Designing a nanobody against a DUF370 domain-containing protein

The target is a DUF370 domain-containing protein from Bacillota, possibly just one domain of it, with this sequence: MYIHLGNEISVSDKCVTGIFDLENTTIGKATKEFLERAEREKRVVNVSYEMPKSFIVCNERGREVVYISQISVATLRKRANTLF

The site spans a helix bearing L35, E36, E39 and R40, strand residues including V44, N46, R63 and I68, and loop residues including K42, R43 and V47 to Y49. It mixes hydrophobic surface with charges of both signs.

The binder is a nanobody, numbered sequentially rather than by an antibody scheme, and it starts as: QVQLQESGGGVVGPGGSLRLACAFSGRISSISAMAWFRQTPGEERDFVAAITLLLGRTSYGDFVEGRFTITRDNAKNTVNLQMNFLKPEDTADYYCAAELVLQPGDRYDYWGQGTQVTVSS

Folding the sequences together gives this model.
């Protein structure tokens, strides 16, 4: 099954390792460092540059990829048929 | 494919200001960072400034000396280079470039056609 992240971009639910909130929390130090490392290593795919609400961590062929989506965590978790 | 279009170049006197813009389109989700380079004839391209598209982290070439500011406008899919206190040495062709996600090494795979900046002495 595929989870739609916006802008005609979808990921296999089998590759998803986590779905995380960006809109309702102050980003803690660990999350900021995670995103900074992912960006520096060119592992961030910006599905939309406007109003990011979530980031989705995927393992794609042994490589960790981080998707930035404007779709809320609640909506994405419902699409994944799982609760995170 | 990513497409890049520079604008804002022109002629200015020493101490003047210019604002360059780079519009990007196409497969823009594949872009990790945007950068400006400059080139004078017979020389290699010099790094001017870069900005990452998620966190907005910036870097500048040493010769910038705080005179230039790179910014992004996510709503318009543009990056801008505000250039202040321009010197004759800043005369060059300025190129916008895009760094792609998930590519090995530090490289820019897409380039604009350039915009000329001339600072008359």
């Amino acid at each position: 099954m595929y989870i739609h992240l916006g802008n005609e971009i979808s990921v296999s639910d089998k590759c998803v390792t986590g779905i995380f909130d960006l809109e309702n929390t102050t980003i803690g130090k660990a999350t900021k460092e995670f995103l900074e490392r992912a960006e520096r290593e060119k592992r961030v795919v910006n599905v939309s540059y406007e109003m990011p609400k979530s980031f989705i961590v995927c393992n794609e062929r042994g490589r960790e990829v981080v998707y930035i989506s404007q779709i809320s965590v609640a909506t994405l978790r419902k699409r994944a048929n799982t609760l995170f | 494919q990513v497409q890049l279009q520079e604008s804002g170049g022109g002629v200015v006197g020493p101490g003047g200001s210019l604002r360059l813009a780079c519009a990007f389109s196409g497969r823009i989700s594949s872009i990790s960072a945007m950068a400006w380079f400059r080139q004078t004839p017979g020389e290699e391209r010099d790094f001017v400034a870069a900005i990452t598209l998620l966190l907005g982290r910036t870097s500048y070439g040493d010769f910038v000396e705080g005179r230039f500011t790179i910014t992004r406008d996510n709503a318009k899919n543009t990056v801008n280079l505000q250039m202040n206190f321009l010197k004759p040495e800043d005369t060059a062709d300025y190129y916008c470039a895009a760094e792609l996600v998930l590519q090995p090494g530090d490289r820019y795979d897409y380039w604009g056609q350039g915009t000329q900046v001339t600072v008359s002495s």

All structures and binding outcomes here come from computation, and none has been measured. Each trial is compared with the parent sequence, the best design up to that point.

1. What happens with L to K at position 55, in CDR2? The edit is predicted to be very harmful. The parent's L55 rests against the target's helix at L35, E36 and E39, and its backbone hydrogen-bonds to E39. With lysine, no reliable binding arrangement emerges. A positive charge near two glutamates looks attractive, but leucine's hydrophobic contact with the helix probably matters more.

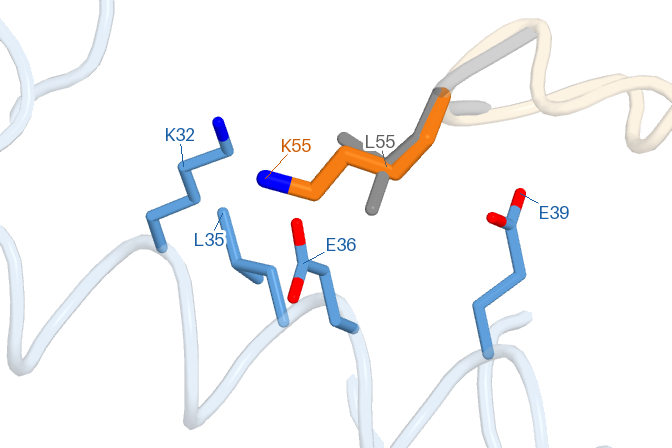
L to K at position 55, overlaid on the parent's pose near target K32, L35, E36 and E39, with the old side chain gray, the new one orange and target residues blue. These views use one predicted model apiece and draw its polar contacts as dashes; some don't hold up in repeat predictions, and the text doesn't count them.

2. How does H in place of L at position 54, also in CDR2, fare? This variant is expected to be a much weaker binder. L54 nestles among the target's L35, V44 and I68 while its backbone bonds to E39, whereas the histidine variant cannot be placed with confidence. Those three hydrocarbon side chains likely offer nothing to satisfy histidine's polar ring nitrogens.

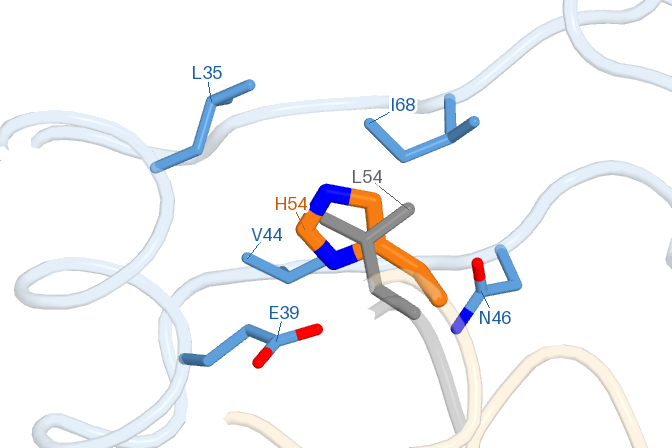
L to H at position 54, with target L35, E39, V44, N46 and I68.

3. What does L to D at position 102 do in CDR3? It is predicted to destabilize the complex severely. L102 makes a backbone-to-backbone hydrogen bond with the target's K42, bonds through its backbone to R63, and lies against R63. Aspartate leaves the pose uncertain. Arginine has a hydrocarbon stem as well as a charged tip, and a leucine may cover that stem as a short acid cannot.

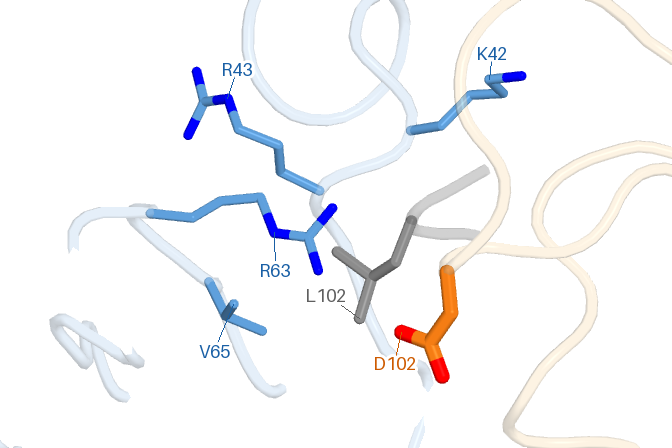
L to D at position 102, overlaid on the parent's pose beside target K42, R43, R63 and V65.

4. And L to E at position 102? This edit is predicted to be strongly deleterious too. In place of leucine's contacts with the target's K42 and R63, there is again no dependable pose. An extra carbon of reach does not rescue the acid, which suggests that hydrophobic bulk counts for more here than complementary charge.

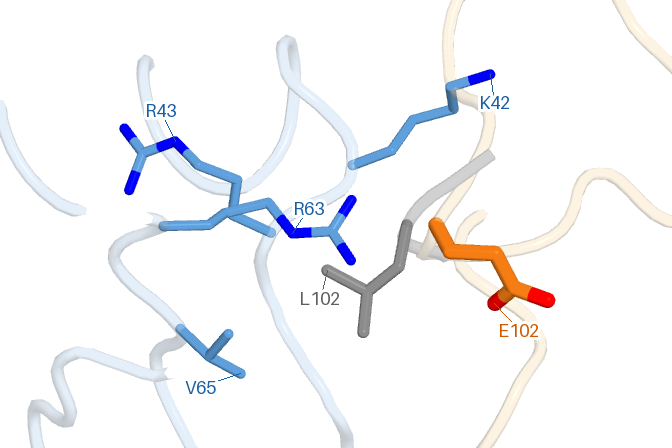
L to E at position 102, overlaid on the parent's pose beside target K42, R43, R63 and V65.

5. What comes of pairing S to D at position 29, in CDR1, with L to I at position 54? The pair is predicted to be very harmful. S29 only grazes the target's I9, V45, N46 and Y49, L54 sits in the L35, V44 and I68 patch, and the variant has no convincing pose. Isoleucine branches nearer the backbone and may fit poorly, or the new charge may be unwelcome. The two effects cannot be separated.

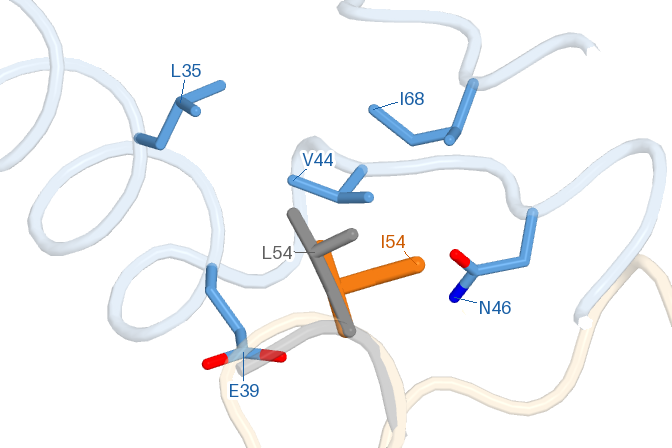
L to I at position 54, overlaid on the parent's pose among target L35, E39, V44, N46 and I68.

6. Where does L to M at position 53, in CDR2, lead? The result is expected to be a stronger binder, and it becomes the parent sequence. Like leucine, M53 lies against the target's Y49, and its backbone now also hydrogen-bonds to E39. Flexible, unbranched methionine may let the loop settle more comfortably while keeping a nonpolar surface against the tyrosine.

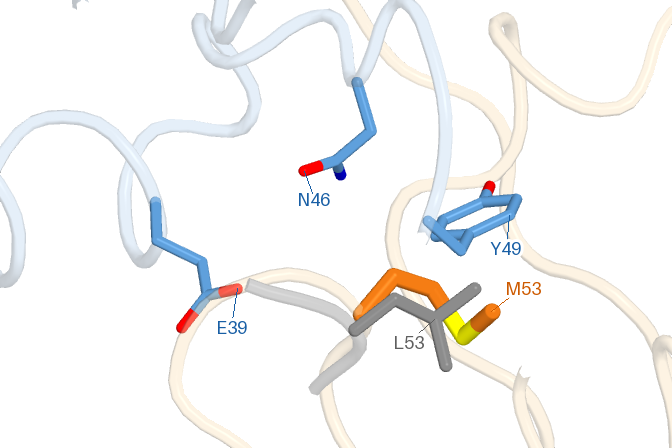
L to M at position 53, with target E39, N46 and Y49.

7. What about I to L at position 31, in CDR1, together with M to W at position 53? These edits are predicted to destabilize the complex greatly. In the parent, I31 just brushes the target's N46 and Y49, while M53 touches Y49 and bonds to E39. The variant finds no trustworthy placement. Tryptophan could be too bulky, though the edit at 31 might equally disturb CDR1.

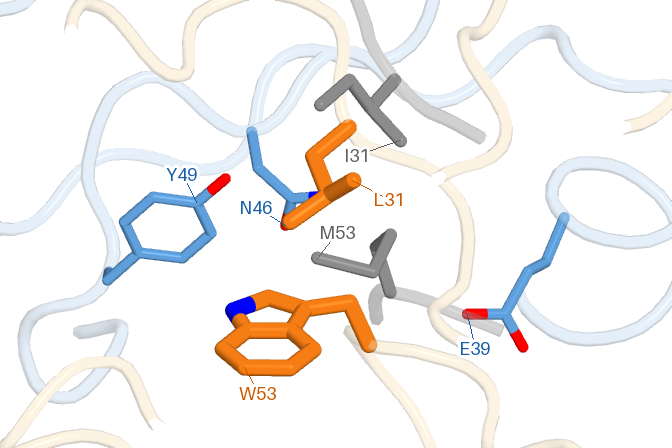
M to W at position 53 and I to L at position 31, with target E39, N46 and Y49.

8. How does CDR3 respond to L to E at position 102 plus Q to E at position 103? The combination is predicted to be strongly deleterious. L102 now touches the target's V65 as well as R63, and the backbones of both binder residues bond to K42. With two glutamates, the pose is unresolved. E102 alone gives a similar outcome in trial 4, so little can be concluded about E103.

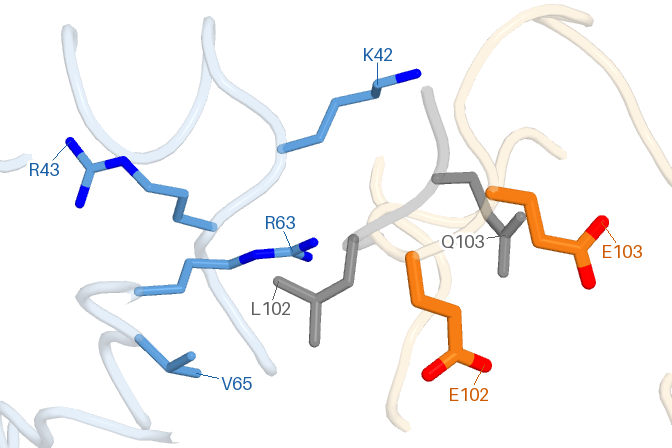
L to E at position 102 and Q to E at position 103, overlaid on the parent's pose beside target K42, R43, R63 and V65.

9. What is the effect of L to F at position 54? It is predicted to be beneficial, and F54 joins M53 in the parent sequence. The partners stay the same: the target's L35, V44 and I68 for the side chain and E39 for the backbone. The larger ring presumably fills this hydrophobic patch more completely. Given the histidine result, being nonpolar seems to matter more than simply being a ring.

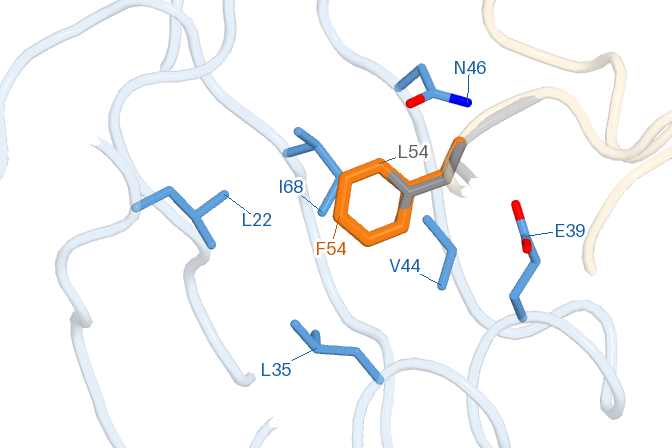
L to F at position 54, with target L22, L35, E39, V44, N46 and I68.

10. How does M to S at position 53 compare? This variant is expected to be a weaker binder, so methionine stays. In the current parent, M53 only rests on the target's Y49. Serine still touches Y49, hydrogen-bonds to it, and adds a backbone bond to N46. The added bonds do not explain the outcome, but perhaps they fail to repay the loss of methionine's larger nonpolar surface.

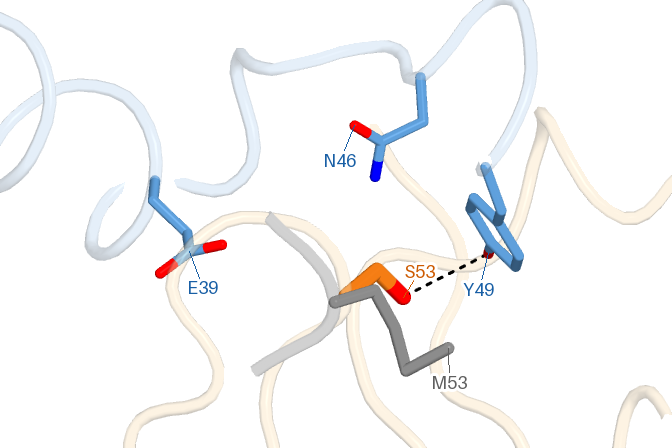
M to S at position 53, with target E39, N46 and Y49.

11. What follows from I to T at position 28, in CDR1, with Q to R at position 103? Together they are predicted to be neutral, and neither is kept. T28 gives up isoleucine's close contact with the target's Y49 but preserves the backbone hydrogen bond to it. R103 bonds to K42 through its backbone, just as glutamine does. Such bonds can survive a change of side chain, which may explain the tolerance.

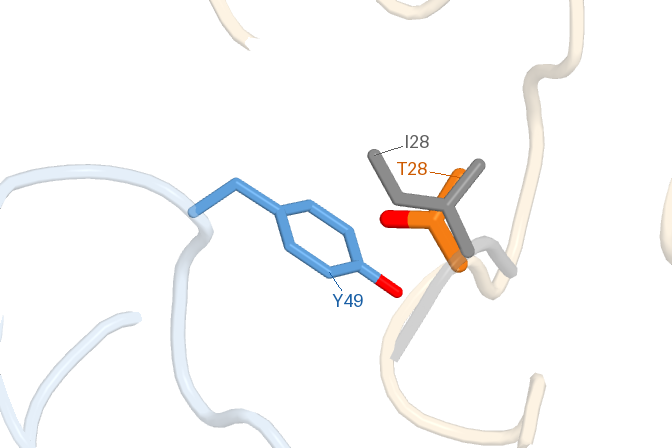
I to T at position 28, with target Y49.

12. And I to T at position 28 by itself? The edit is predicted to be harmless, but with no gain the parent sequence stands. Again the backbone bond to the target's Y49 remains and the side-chain contact goes, while the binder's L102 picks up contact with R43. Isoleucine's side chain appears to add little here, and comparison with trial 11 suggests that R103 also makes little difference.

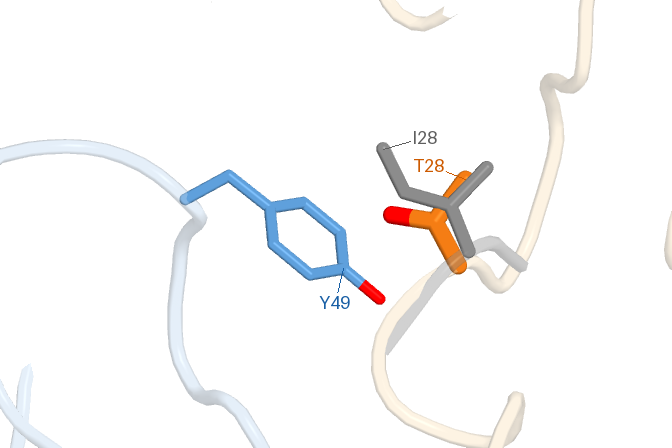
I to T at position 28 as a single edit, with target Y49.

13. What do T to I at position 52 and L to F at position 55 do in CDR2? The double edit is expected to give a far weaker binder. T52 touches and hydrogen-bonds to the target's E39, and L55 lies against E36 and E39. The variant has no credible pose. Isoleucine lacks threonine's hydroxyl, and phenylalanine may crowd the helix, so either could be responsible.

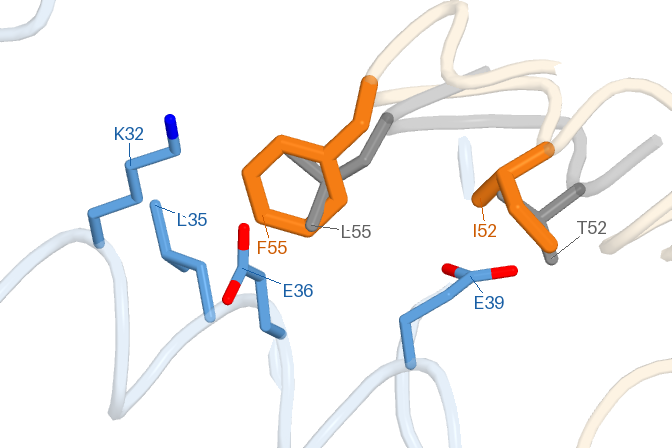
L to F at position 55 and T to I at position 52, with target K32, L35, E36 and E39.

14. How do I to Y at position 31 and L to R at position 55 fare? They are predicted to be very harmful. The parent has I31 lightly touching the target's N46 and Y49, and L55 on the helix, but the variant cannot be positioned reliably. Arginine may share lysine's difficulty in replacing a compact hydrophobic residue, although the bulky tyrosine could also contribute.

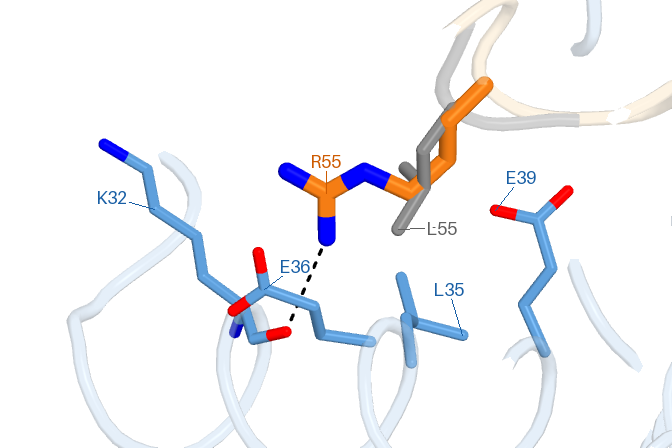
L to R at position 55, with target K32, L35, E36 and E39.

15. What happens in CDR1 with S to F at position 29 and S to N at position 32? The pair is predicted to stabilize the complex, and both edits enter the parent sequence. Each serine makes only glancing contact. F29 now lies along the target's V47, S48 and Y49, while N32 hydrogen-bonds to the backbone of E39 and rests against K42. The binder's L102 also gains contact with R43. Both larger side chains seem to reach underused surface, but neither can be credited alone.

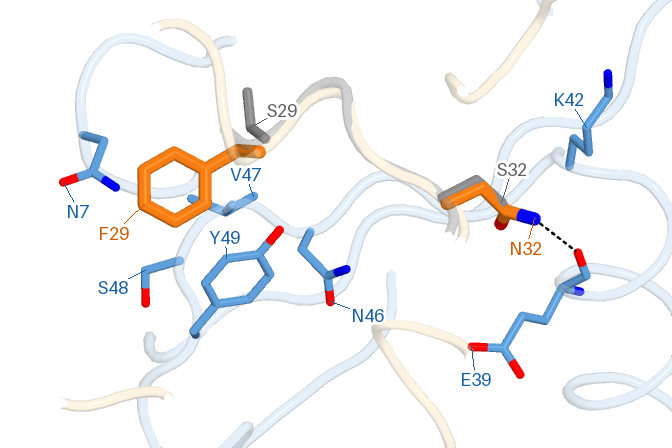
S to F at position 29 and S to N at position 32, with target N7, E39, K42, N46, V47, S48 and Y49.

16. What does L to T at position 102 bring? It is predicted to be strongly deleterious, and leucine stays. L102 lies against the target's R43 and R63 and bonds to K42 and R63, whereas T102 holds no lasting contact. The binder's E99 gains a salt bridge with K42, but N32 loses its bond to E39. Since uncharged threonine also fares badly, leucine's shape and hydrophobicity are probably what this position needs.

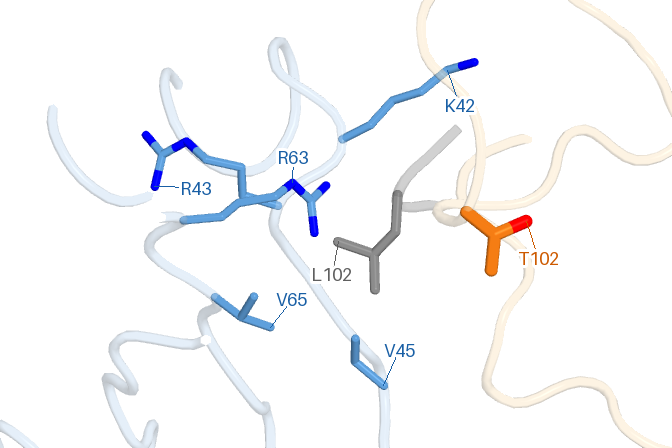
L to T at position 102, with target K42, R43, V45, R63 and V65.

The best design carries F29, N32, M53 and F54. It has a confidently modelled interface and is expected to be a much stronger binder than the starting nanobody. Its sequence is: QVQLQESGGGVVGPGGSLRLACAFSGRIFSINAMAWFRQTPGEERDFVAAITMFLGRTSYGDFVEGRFTITRDNAKNTVNLQMNFLKPEDTADYYCAAELVLQPGDRYDYWGQGTQVTVSS

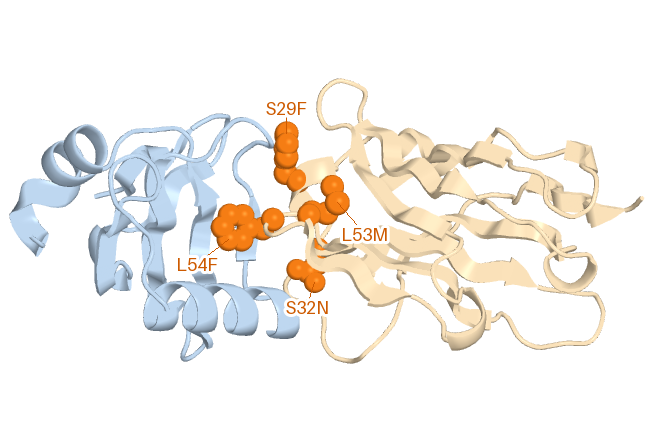
The whole final complex, with the target pale blue, the binder pale orange and side chains that differ from the start as orange spheres.

What, then, does this target want? The predictions favor hydrophobic side chains of the proper shape: phenylalanine at binder position 54 for the target's L35, V44 and I68, leucine at 55 against the helix, and leucine at 102 against R43 and R63. Around the target's Y49 they favor methionine at 53 and phenylalanine at 29, the latter tested only alongside asparagine at 32.

Polar contacts surround these anchors. The target's E39 hydrogen-bonds to the binder's T52 and N32 and the backbones of 54 and 55, and forms a salt bridge with R57. K42 bonds to the CDR3 backbone at 102, 103 and 105, and Y49 bonds to the backbone at 28 and to framework N74. Threonine at 28 and arginine at 103 appear tolerated.

The predictions argue against histidine at 54, serine at 53, lysine at 55, and acids or threonine at 102. Above all, they discourage trading a well-seated hydrophobic side chain for a charged one merely because the opposite charge lies nearby.